Designing a minibinder against a glycosyltransferase family 1 protein

The target is a glycosyltransferase family 1 protein from Hyphomicrobiales.

Target sequence: MKIALDYDQTYSADPVFWEAFGNLARWYGHDVRIVTARNAELDRTAPLVEVERHFPVIYCRGIAKKWFLTHFGDGFVPDIWIDDKPESITTNSAAPPEALEEWRQSRGEGECI

Starting binder sequence: SHKEELLNILREIKREKGKNYEPEEVIMQGFQRAYEVFKGEIVTPDEFYEIFKKNAIEIALAQ

Modelled complex:
């Protein structure tokens, strides 16, 4: 199964539990990933860097998480969303095309012709 | 921590009722039941934990 786990007010509120839960779920063949509205360029803090050692972290840059995963999630389509703000999954908090272009350029990826 | 809360509950049930289960296996079964309830859903962390805990306790008592 594919499990999208929010960071802010979810994982960060009880890291001991969510780390243990995530590890157990992965042991039984589930795919657990942290899916956050944060922008990695602006808000990739030391606690979140530590979480990256245990689970993949997807930074959606304020774009609706479902839309972001559909277009940039590399086939990760969650079966369950564990999130304290359900609106972050379906509703953008920033203008998606501009935020998305900033995200592409912030990764240092250029198209080579 | 919810982890310590749930483990303490399951260890106490095991001791009081003379059960032979491993707490981690009961936790996994409780997770599986919560997953079936919430598959295809958006769930808050508190809702998920409460259903997860409820199912783990029910499984432990049924062993």

All structures and outcomes here are computed rather than measured, so read every effect on binding as a prediction.

1. Against the target, the candidate with His2Val, Lys3Thr and Glu41Arg is predicted to perform on par with the starting design, which remains the current lead. Binder positions 2 and 41 keep their hydrogen bonds to target Asp14 and Trp81. Those bonds use the backbone, which may explain why new side chains are tolerated. In the binder's first helix, the shorter Thr3 only grazes target Val16 and Phe17 and no longer reaches Ala20.

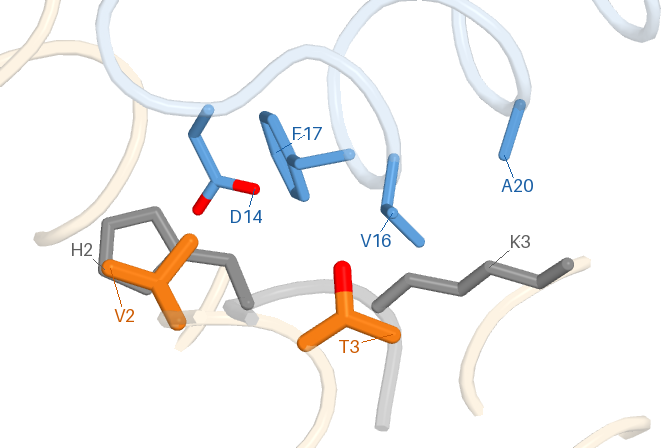
Lys3Thr and His2Val beside target Asp14, Val16, Phe17 and Ala20, with old side chains in gray, new ones in orange and target residues in blue. These views use one predicted model apiece and draw its polar contacts as dashes; only those that persist from model to model count as bonds in the text.

2. With Glu41Asp alone, predicted affinity is similar to that of the current lead, and the change is not kept. Position 41 lies on the binder's strand, whose backbone pairs with that of target Trp81. Aspartate shortens the side chain while preserving both the negative charge and this pairing, so the extra length of glutamate seems to add little.

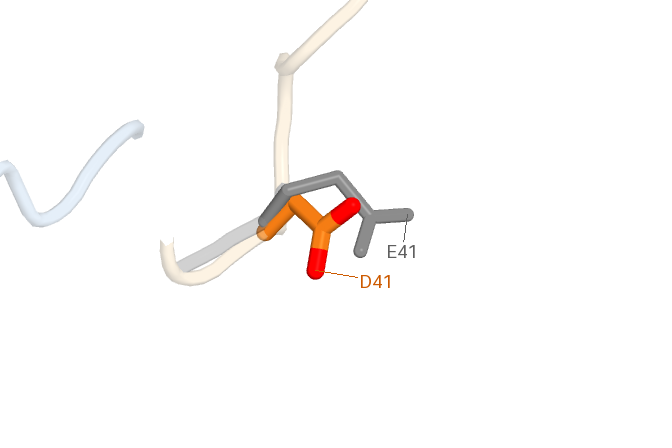
Glu41Asp on the binder, with no target residue close enough to be drawn.

3. With Phe38Ala and Glu41Lys, interaction with the target is expected to be strongly favored, and this candidate becomes the current lead. In the binder's second helix, the bulky Phe38 only brushes target Asp79 and Ile80, whereas the small Ala38 settles against Ile80. Binder Lys41 keeps the backbone bond to target Trp81. Along the helix, binder Phe31 trades target Ile3 for Phe17 and Leu24. Alanine may let the helix seat better, and lysine may suit a target strand flanked by aspartates, but neither change can be credited alone.

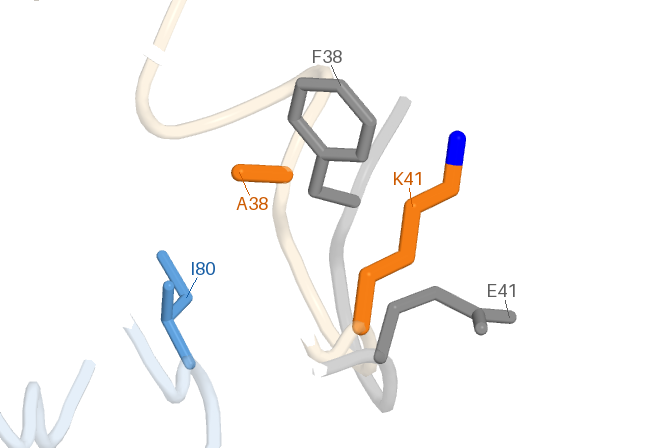
Glu41Lys and Phe38Ala, shown with target Ile80.

4. The computed verdict on Met28Trp, Gly40Tyr and Val43Met is detrimental, so the lead stands. Binder Trp28 still meets target Leu24 but loses the backbone hydrogen bond to Tyr28. On the binder's strand, Met43 keeps the backbone pairing but gives up valine's contact with target Ile82, perhaps because a long, flexible chain fits there less neatly. Binder Tyr40 adds contact with target Asp79, though the combination still falls short.

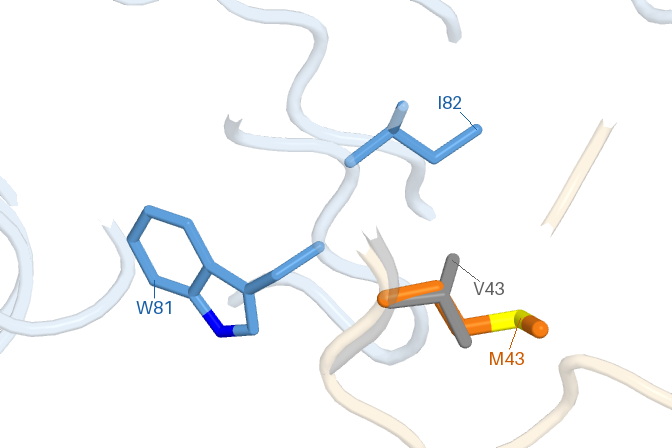
Val43Met next to target Trp81 and Ile82.

5. Met28Ile improves predicted affinity over the current lead and is carried forward. Methionine at this second-helix position touches target Leu24 and makes a backbone hydrogen bond to Tyr28. Isoleucine drops that bond and rests against both residues, while binder Ser1 gains contact with target Val16. In this setting, a compact, branched hydrophobic side chain appears to suit the leucine and aromatic ring of the target helix.

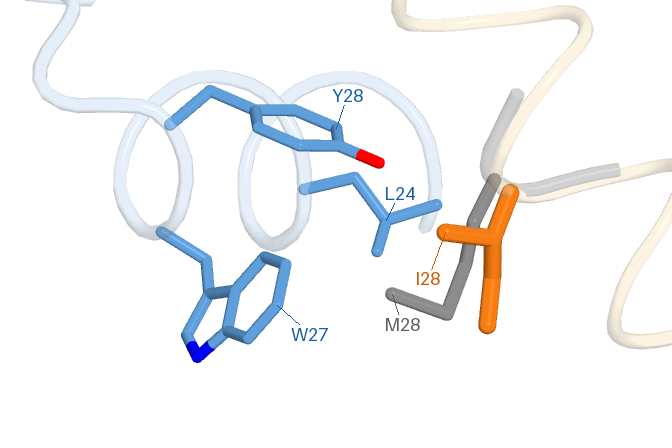
Met28Ile facing target Leu24, Trp27 and Tyr28.

6. Against the target, the candidate with Phe31Leu and Lys39Arg is predicted to perform worse than the current lead and is set aside. Phe31, on the binder's second helix, spans target Phe17, Ala20, Phe21 and Leu24, but leucine reaches only the last two. Nearby, binder Tyr35 shifts and loses its hydrogen bond to the backbone of target Phe21. Arg39 touches target Met1 just as lysine does, so the lost ring is the likelier cause, though it is not tested alone.

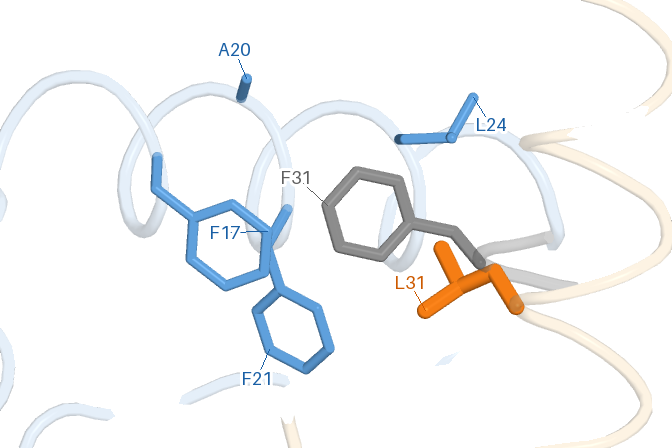
Phe31Leu among target Phe17, Ala20, Phe21 and Leu24.

7. With Glu36Met, Gly40Glu and Pro45Leu, predicted affinity is far lower than that of the current lead, which stays. The candidate cannot be placed reliably on the target, so only the old contacts offer clues. Binder Glu36 is peripheral, Gly40 bonds through its backbone to target Asp79, and Pro45, at the start of the third helix, nestles among target Thr10, Trp18, Ile82 and Asp84. Glycine and proline have unusual backbone preferences, and replacing them may distort both ends of the binder's strand.

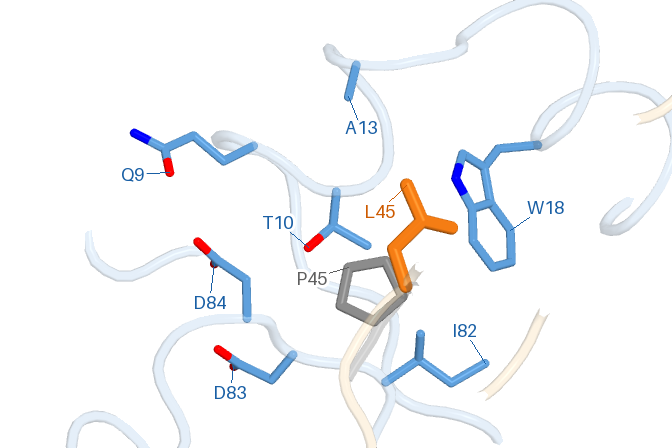
Pro45Leu with nearby target residues including Thr10, Trp18, Ile82 and Asp84.

8. With Ser1Asn and Pro23Val, interaction with the target is expected to be strongly disfavored, and neither change is kept. Binder Ser1 hydrogen-bonds to target Asp14 and touches Val16, while asparagine makes only faint contact with either. Binder position 23 has no steady target contact before or after, but it lies early in the second helix and could influence how that helix sits. Consistent with this, binder Gln32 and Tyr35 both lose target Tyr28. Either change could be responsible.

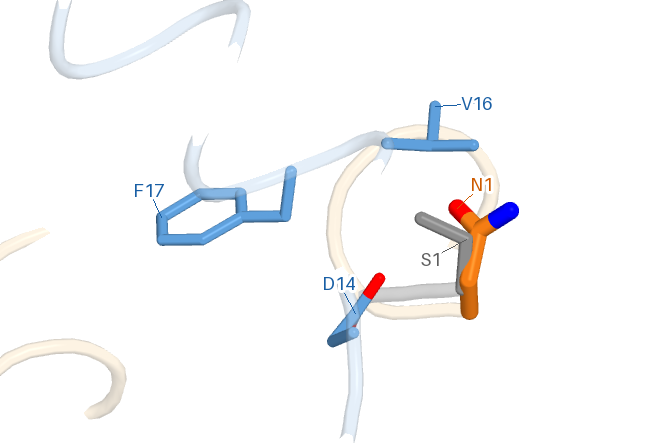
Ser1Asn near target Asp14, Val16 and Phe17.

9. The computed verdict on Phe31Gly is strongly detrimental, and the lead is unchanged. Without a side chain, binder position 31 gives up target Phe17, Ala20 and Phe21 and scarcely reaches Leu24. Binder Tyr35 also loses target Tyr28, and binder Phe48 loses target Phe17. With the rest of this lead left as it is, removing the ring probably leaves a hydrophobic patch poorly covered.

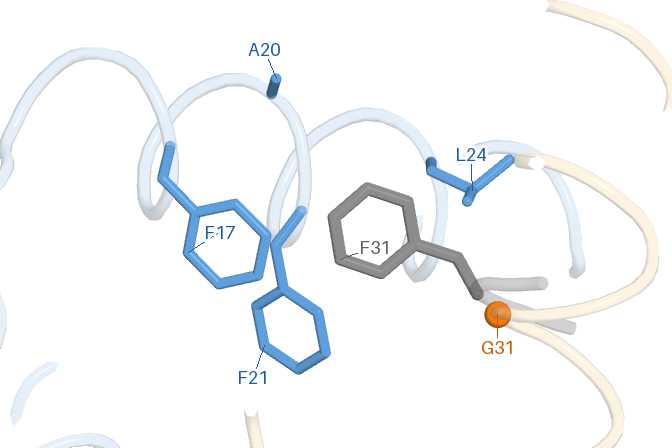
Phe31Gly opposite target Phe17, Ala20, Phe21 and Leu24.

10. Lys39Ala and Phe52Trp together greatly diminish predicted affinity and are dropped. Both binder positions keep their partners, with Ala39 in a loop beside target Met1 and Trp52 in the third helix against target Phe17. The losses appear at the binder's N-terminus, where Ser1 lets go of target Asp14 and Val16, and Lys3 of target Phe17. The larger tryptophan may crowd that end away from the target.

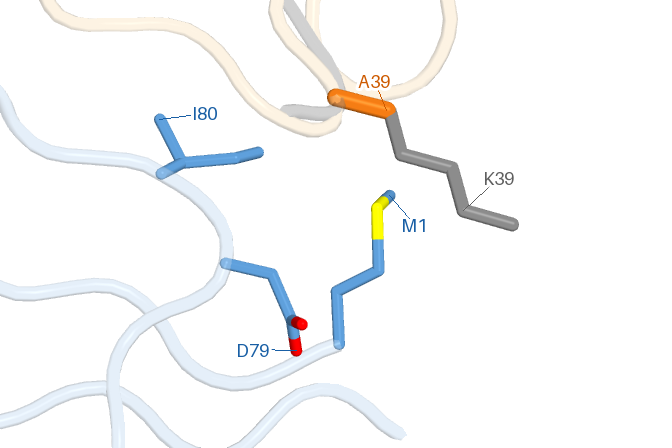
Lys39Ala with target Met1, Asp79 and Ile80.

11. Against the target, the candidate with Ile28Met, Phe31Gly and Tyr35Ile is predicted to perform better than the current lead and takes its place. All three changes lie on the binder's second helix. Gly31 again makes little contact. Ile35 gives up tyrosine's hydrogen bonds to the target backbone and its contacts with target Leu24 and Tyr28, but keeps Phe21, Ala25 and His30 and adds Met1 and Ile3. The restored Met28 reaches target Trp27 as well as Leu24 and Tyr28. Binder Gln32 gains a hydrogen bond to target His30, and binder Phe52 extends onto target Phe21 and Leu24, part of the surface the lost ring covered. This repacking may explain how a change that is costly alone can belong to a favorable combination.

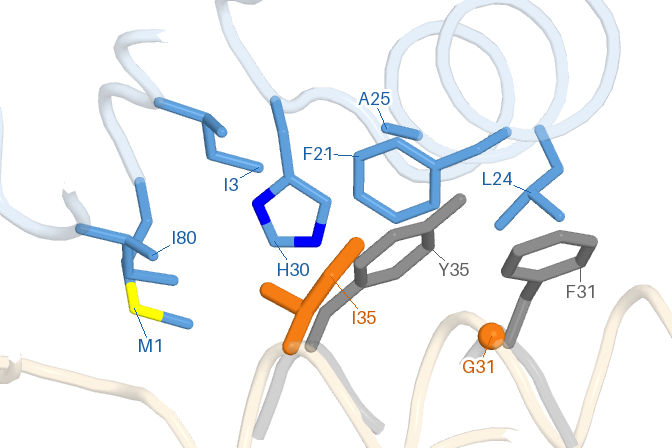
Tyr35Ile and Phe31Gly with target residues including Met1, Ile3, Phe21, Leu24, Ala25 and His30.

12. With Phe48Glu, predicted affinity is far lower than that of the current lead, and the change is discarded. Phe48 projects from the binder's third helix into a hydrophobic cluster formed by target Trp18, Phe21 and Ile82. With glutamate there, no dependable bound arrangement emerges. The likely reason is that the change removes an aromatic anchor and asks a charged group to shed water among nonpolar neighbors.

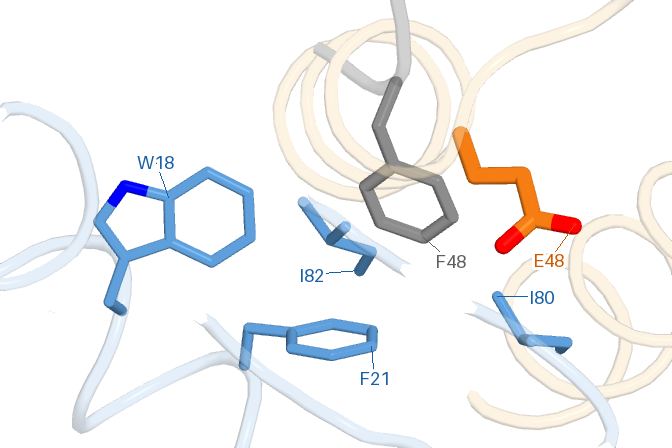
Phe48Glu laid onto the earlier design's pose, beside target Trp18, Phe21, Ile80 and Ile82.

13. The computed verdict on Gln32Trp with Ile35Met is that they make little difference, so the lead holds. Binder Trp32 stays against target Tyr28 but loses glutamine's hydrogen bond to His30. Binder Met35 covers much the same surface as isoleucine, exchanging target Met1 for Ile80. New backbone hydrogen bonds from binder Met28 and Lys41 may offset the losses, and position 35 seems able to take either aliphatic side chain.

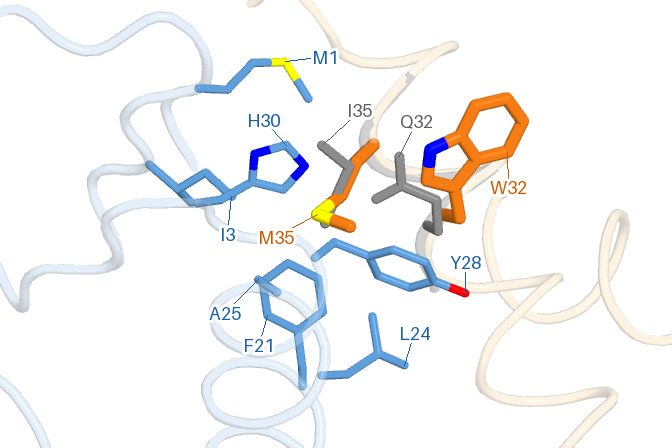
Ile35Met and Gln32Trp with target residues including Met1, Ile3, Phe21, Tyr28 and His30.

14. Ser1Gln retains about the predicted affinity of the current lead and is not adopted. Glutamine loses serine's contact with target Val16 but still hydrogen-bonds to Asp14, now through the backbone. Serine itself therefore seems dispensable here. The drop in candidate 8 may instead reflect losing that bond altogether, or the accompanying Pro23Val.

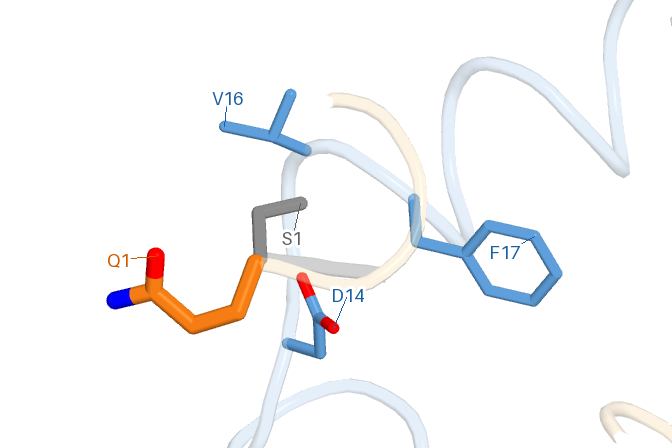
Ser1Gln beside target Asp14, Val16 and Phe17.

15. Gln32Leu, Ala38Asp and Phe48Leu together sharply diminish predicted affinity, and none is kept. Binder Leu32 gains target Leu24 but cannot supply the hydrogen bond to His30. Binder Asp38 largely loses alanine's contact with target Ile80 and brings a negative charge near Asp79, which may repel it. Binder Leu48 still meets target Trp18, Phe21 and Ile82, though it may fill that space less fully than a ring. The share of each change is unknown.

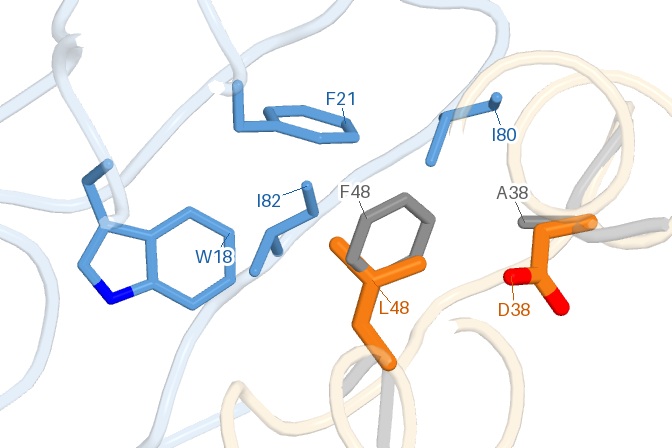
Phe48Leu and Ala38Asp with target Trp18, Phe21, Ile80 and Ile82.

16. Against the target, the candidate with Ser1Val, Val43His and Thr44Leu is predicted to perform far worse than the current lead and is set aside. Its placement is too uncertain to give new contacts. In the lead, binder Ser1 bonds to target Asp14, Thr44 only skims the target, and Val43 pairs with the backbone of target Trp81 and Asp83 while leaning on Ile82. A larger, more polar histidine in that central strand position is a plausible cause, though the other changes may contribute.

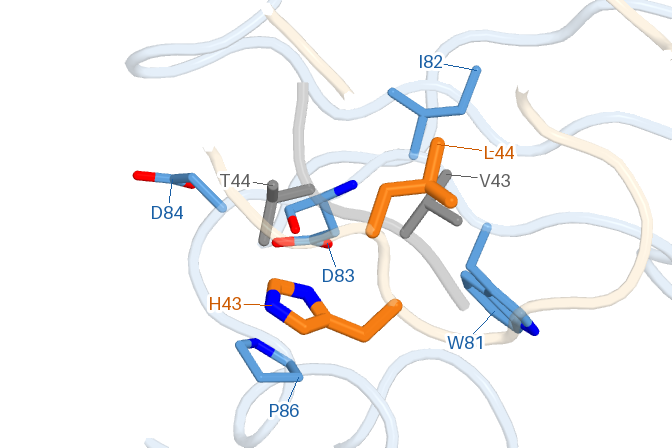
Val43His and Thr44Leu alongside target Trp81, Ile82, Asp83, Asp84 and Pro86.

17. With Ile42Gly, Val43Ile and Pro45Tyr, predicted affinity is far lower than that of the current lead, which remains. Again there is no trustworthy model of the complex. Glycine removes the binder side chain that touches target Trp81, Pro86 and Ile89, and it may loosen the strand. Isoleucine adds a little bulk at position 43, while tyrosine adds much more where binder Pro45 sits against target Thr10, Asp83 and Asp84. Together they may disrupt the strand pairing.

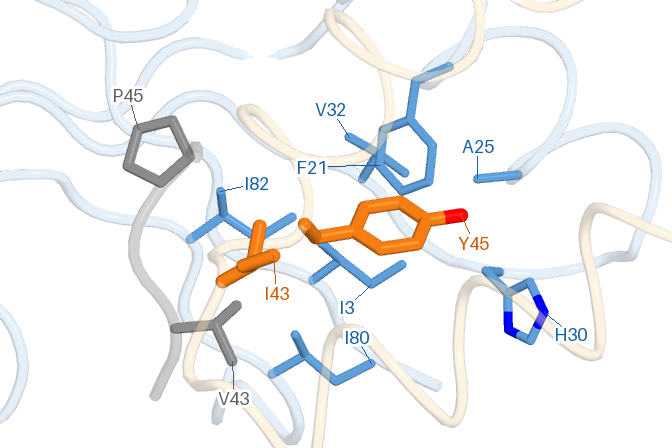
Pro45Tyr and Val43Ile laid onto the earlier design's pose, with target residues including Ile3, Phe21, Ile80 and Ile82.

18. With Lys39Ala and Ile42Ala, interaction with the target is expected to be essentially unaffected, and the lead stays. Binder Ala39 still touches target Met1, while binder Ala42 keeps target Trp81 but loses Pro86 and Ile89. Those outer contacts appear to contribute little. The tolerance of Lys39Ala also points toward Phe52Trp as the problem in candidate 10, although the lead differs between the two.

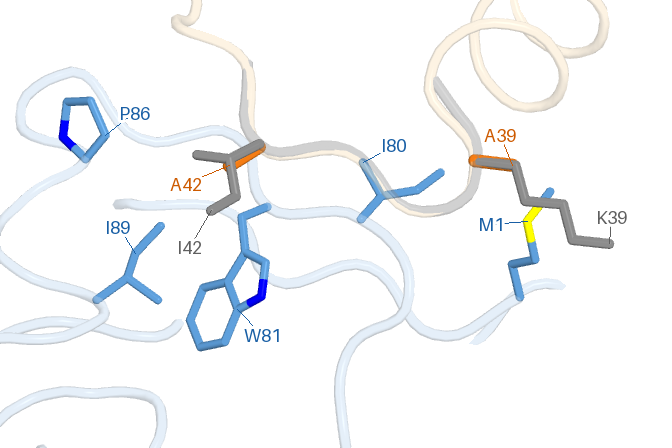
Ile42Ala and Lys39Ala with target Met1, Ile80, Trp81, Pro86 and Ile89.

The best design overall is candidate 11, which has a confidently modeled interface and is predicted to bind far better than the start. It carries Phe31Gly, Tyr35Ile, Phe38Ala and Glu41Lys, with position 28 back at methionine.

Final binder sequence: SHKEELLNILREIKREKGKNYEPEEVIMQGGQRAIEVAKGKIVTPDEFYEIFKKNAIEIALAQ

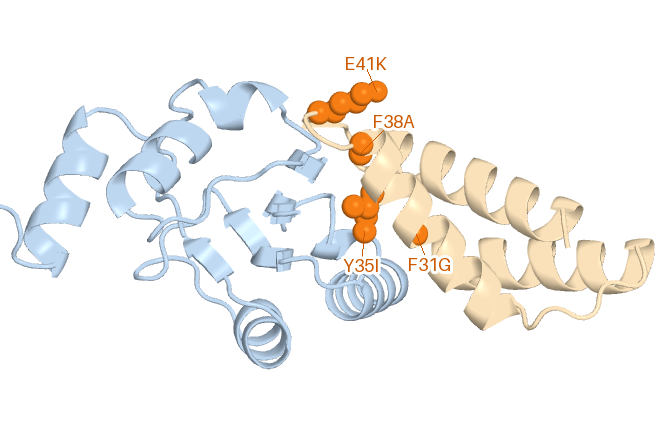
The whole final complex, with the target in pale blue, the binder in pale orange and the side chains that differ from the start as orange spheres.

For this target, the predictions favor a binder that pairs a short strand with the target's backbone and covers the neighboring hydrophobic surface with helices. Binder positions 40, 41 and 43 make the backbone hydrogen bonds to target Asp79, Trp81 and Asp83. Position 41 keeps its bond with either charge, and position 42 can shrink to alanine. Gly40, Val43 and Pro45 are best retained, since every candidate replacing any of them fares worse, though always with other changes present.

Among the binder's side chains, the predictions favor an aromatic Phe48 against target Trp18, Phe21 and Ile82, with binder Tyr49 and Phe52 covering target Phe17. The second helix does best with a medium-sized hydrophobic residue at 28, isoleucine or methionine at 35 alongside Gly31, and a small nonpolar residue at 38 beside target Ile80. The favored designs also keep a hydrogen bond from their first residue to target Asp14. The clearest things to avoid are a negative charge at binder position 48 and removing Phe31 without repacking its neighbors. Aspartate at 38 and tryptophan at 52 are also suspect, on less direct evidence.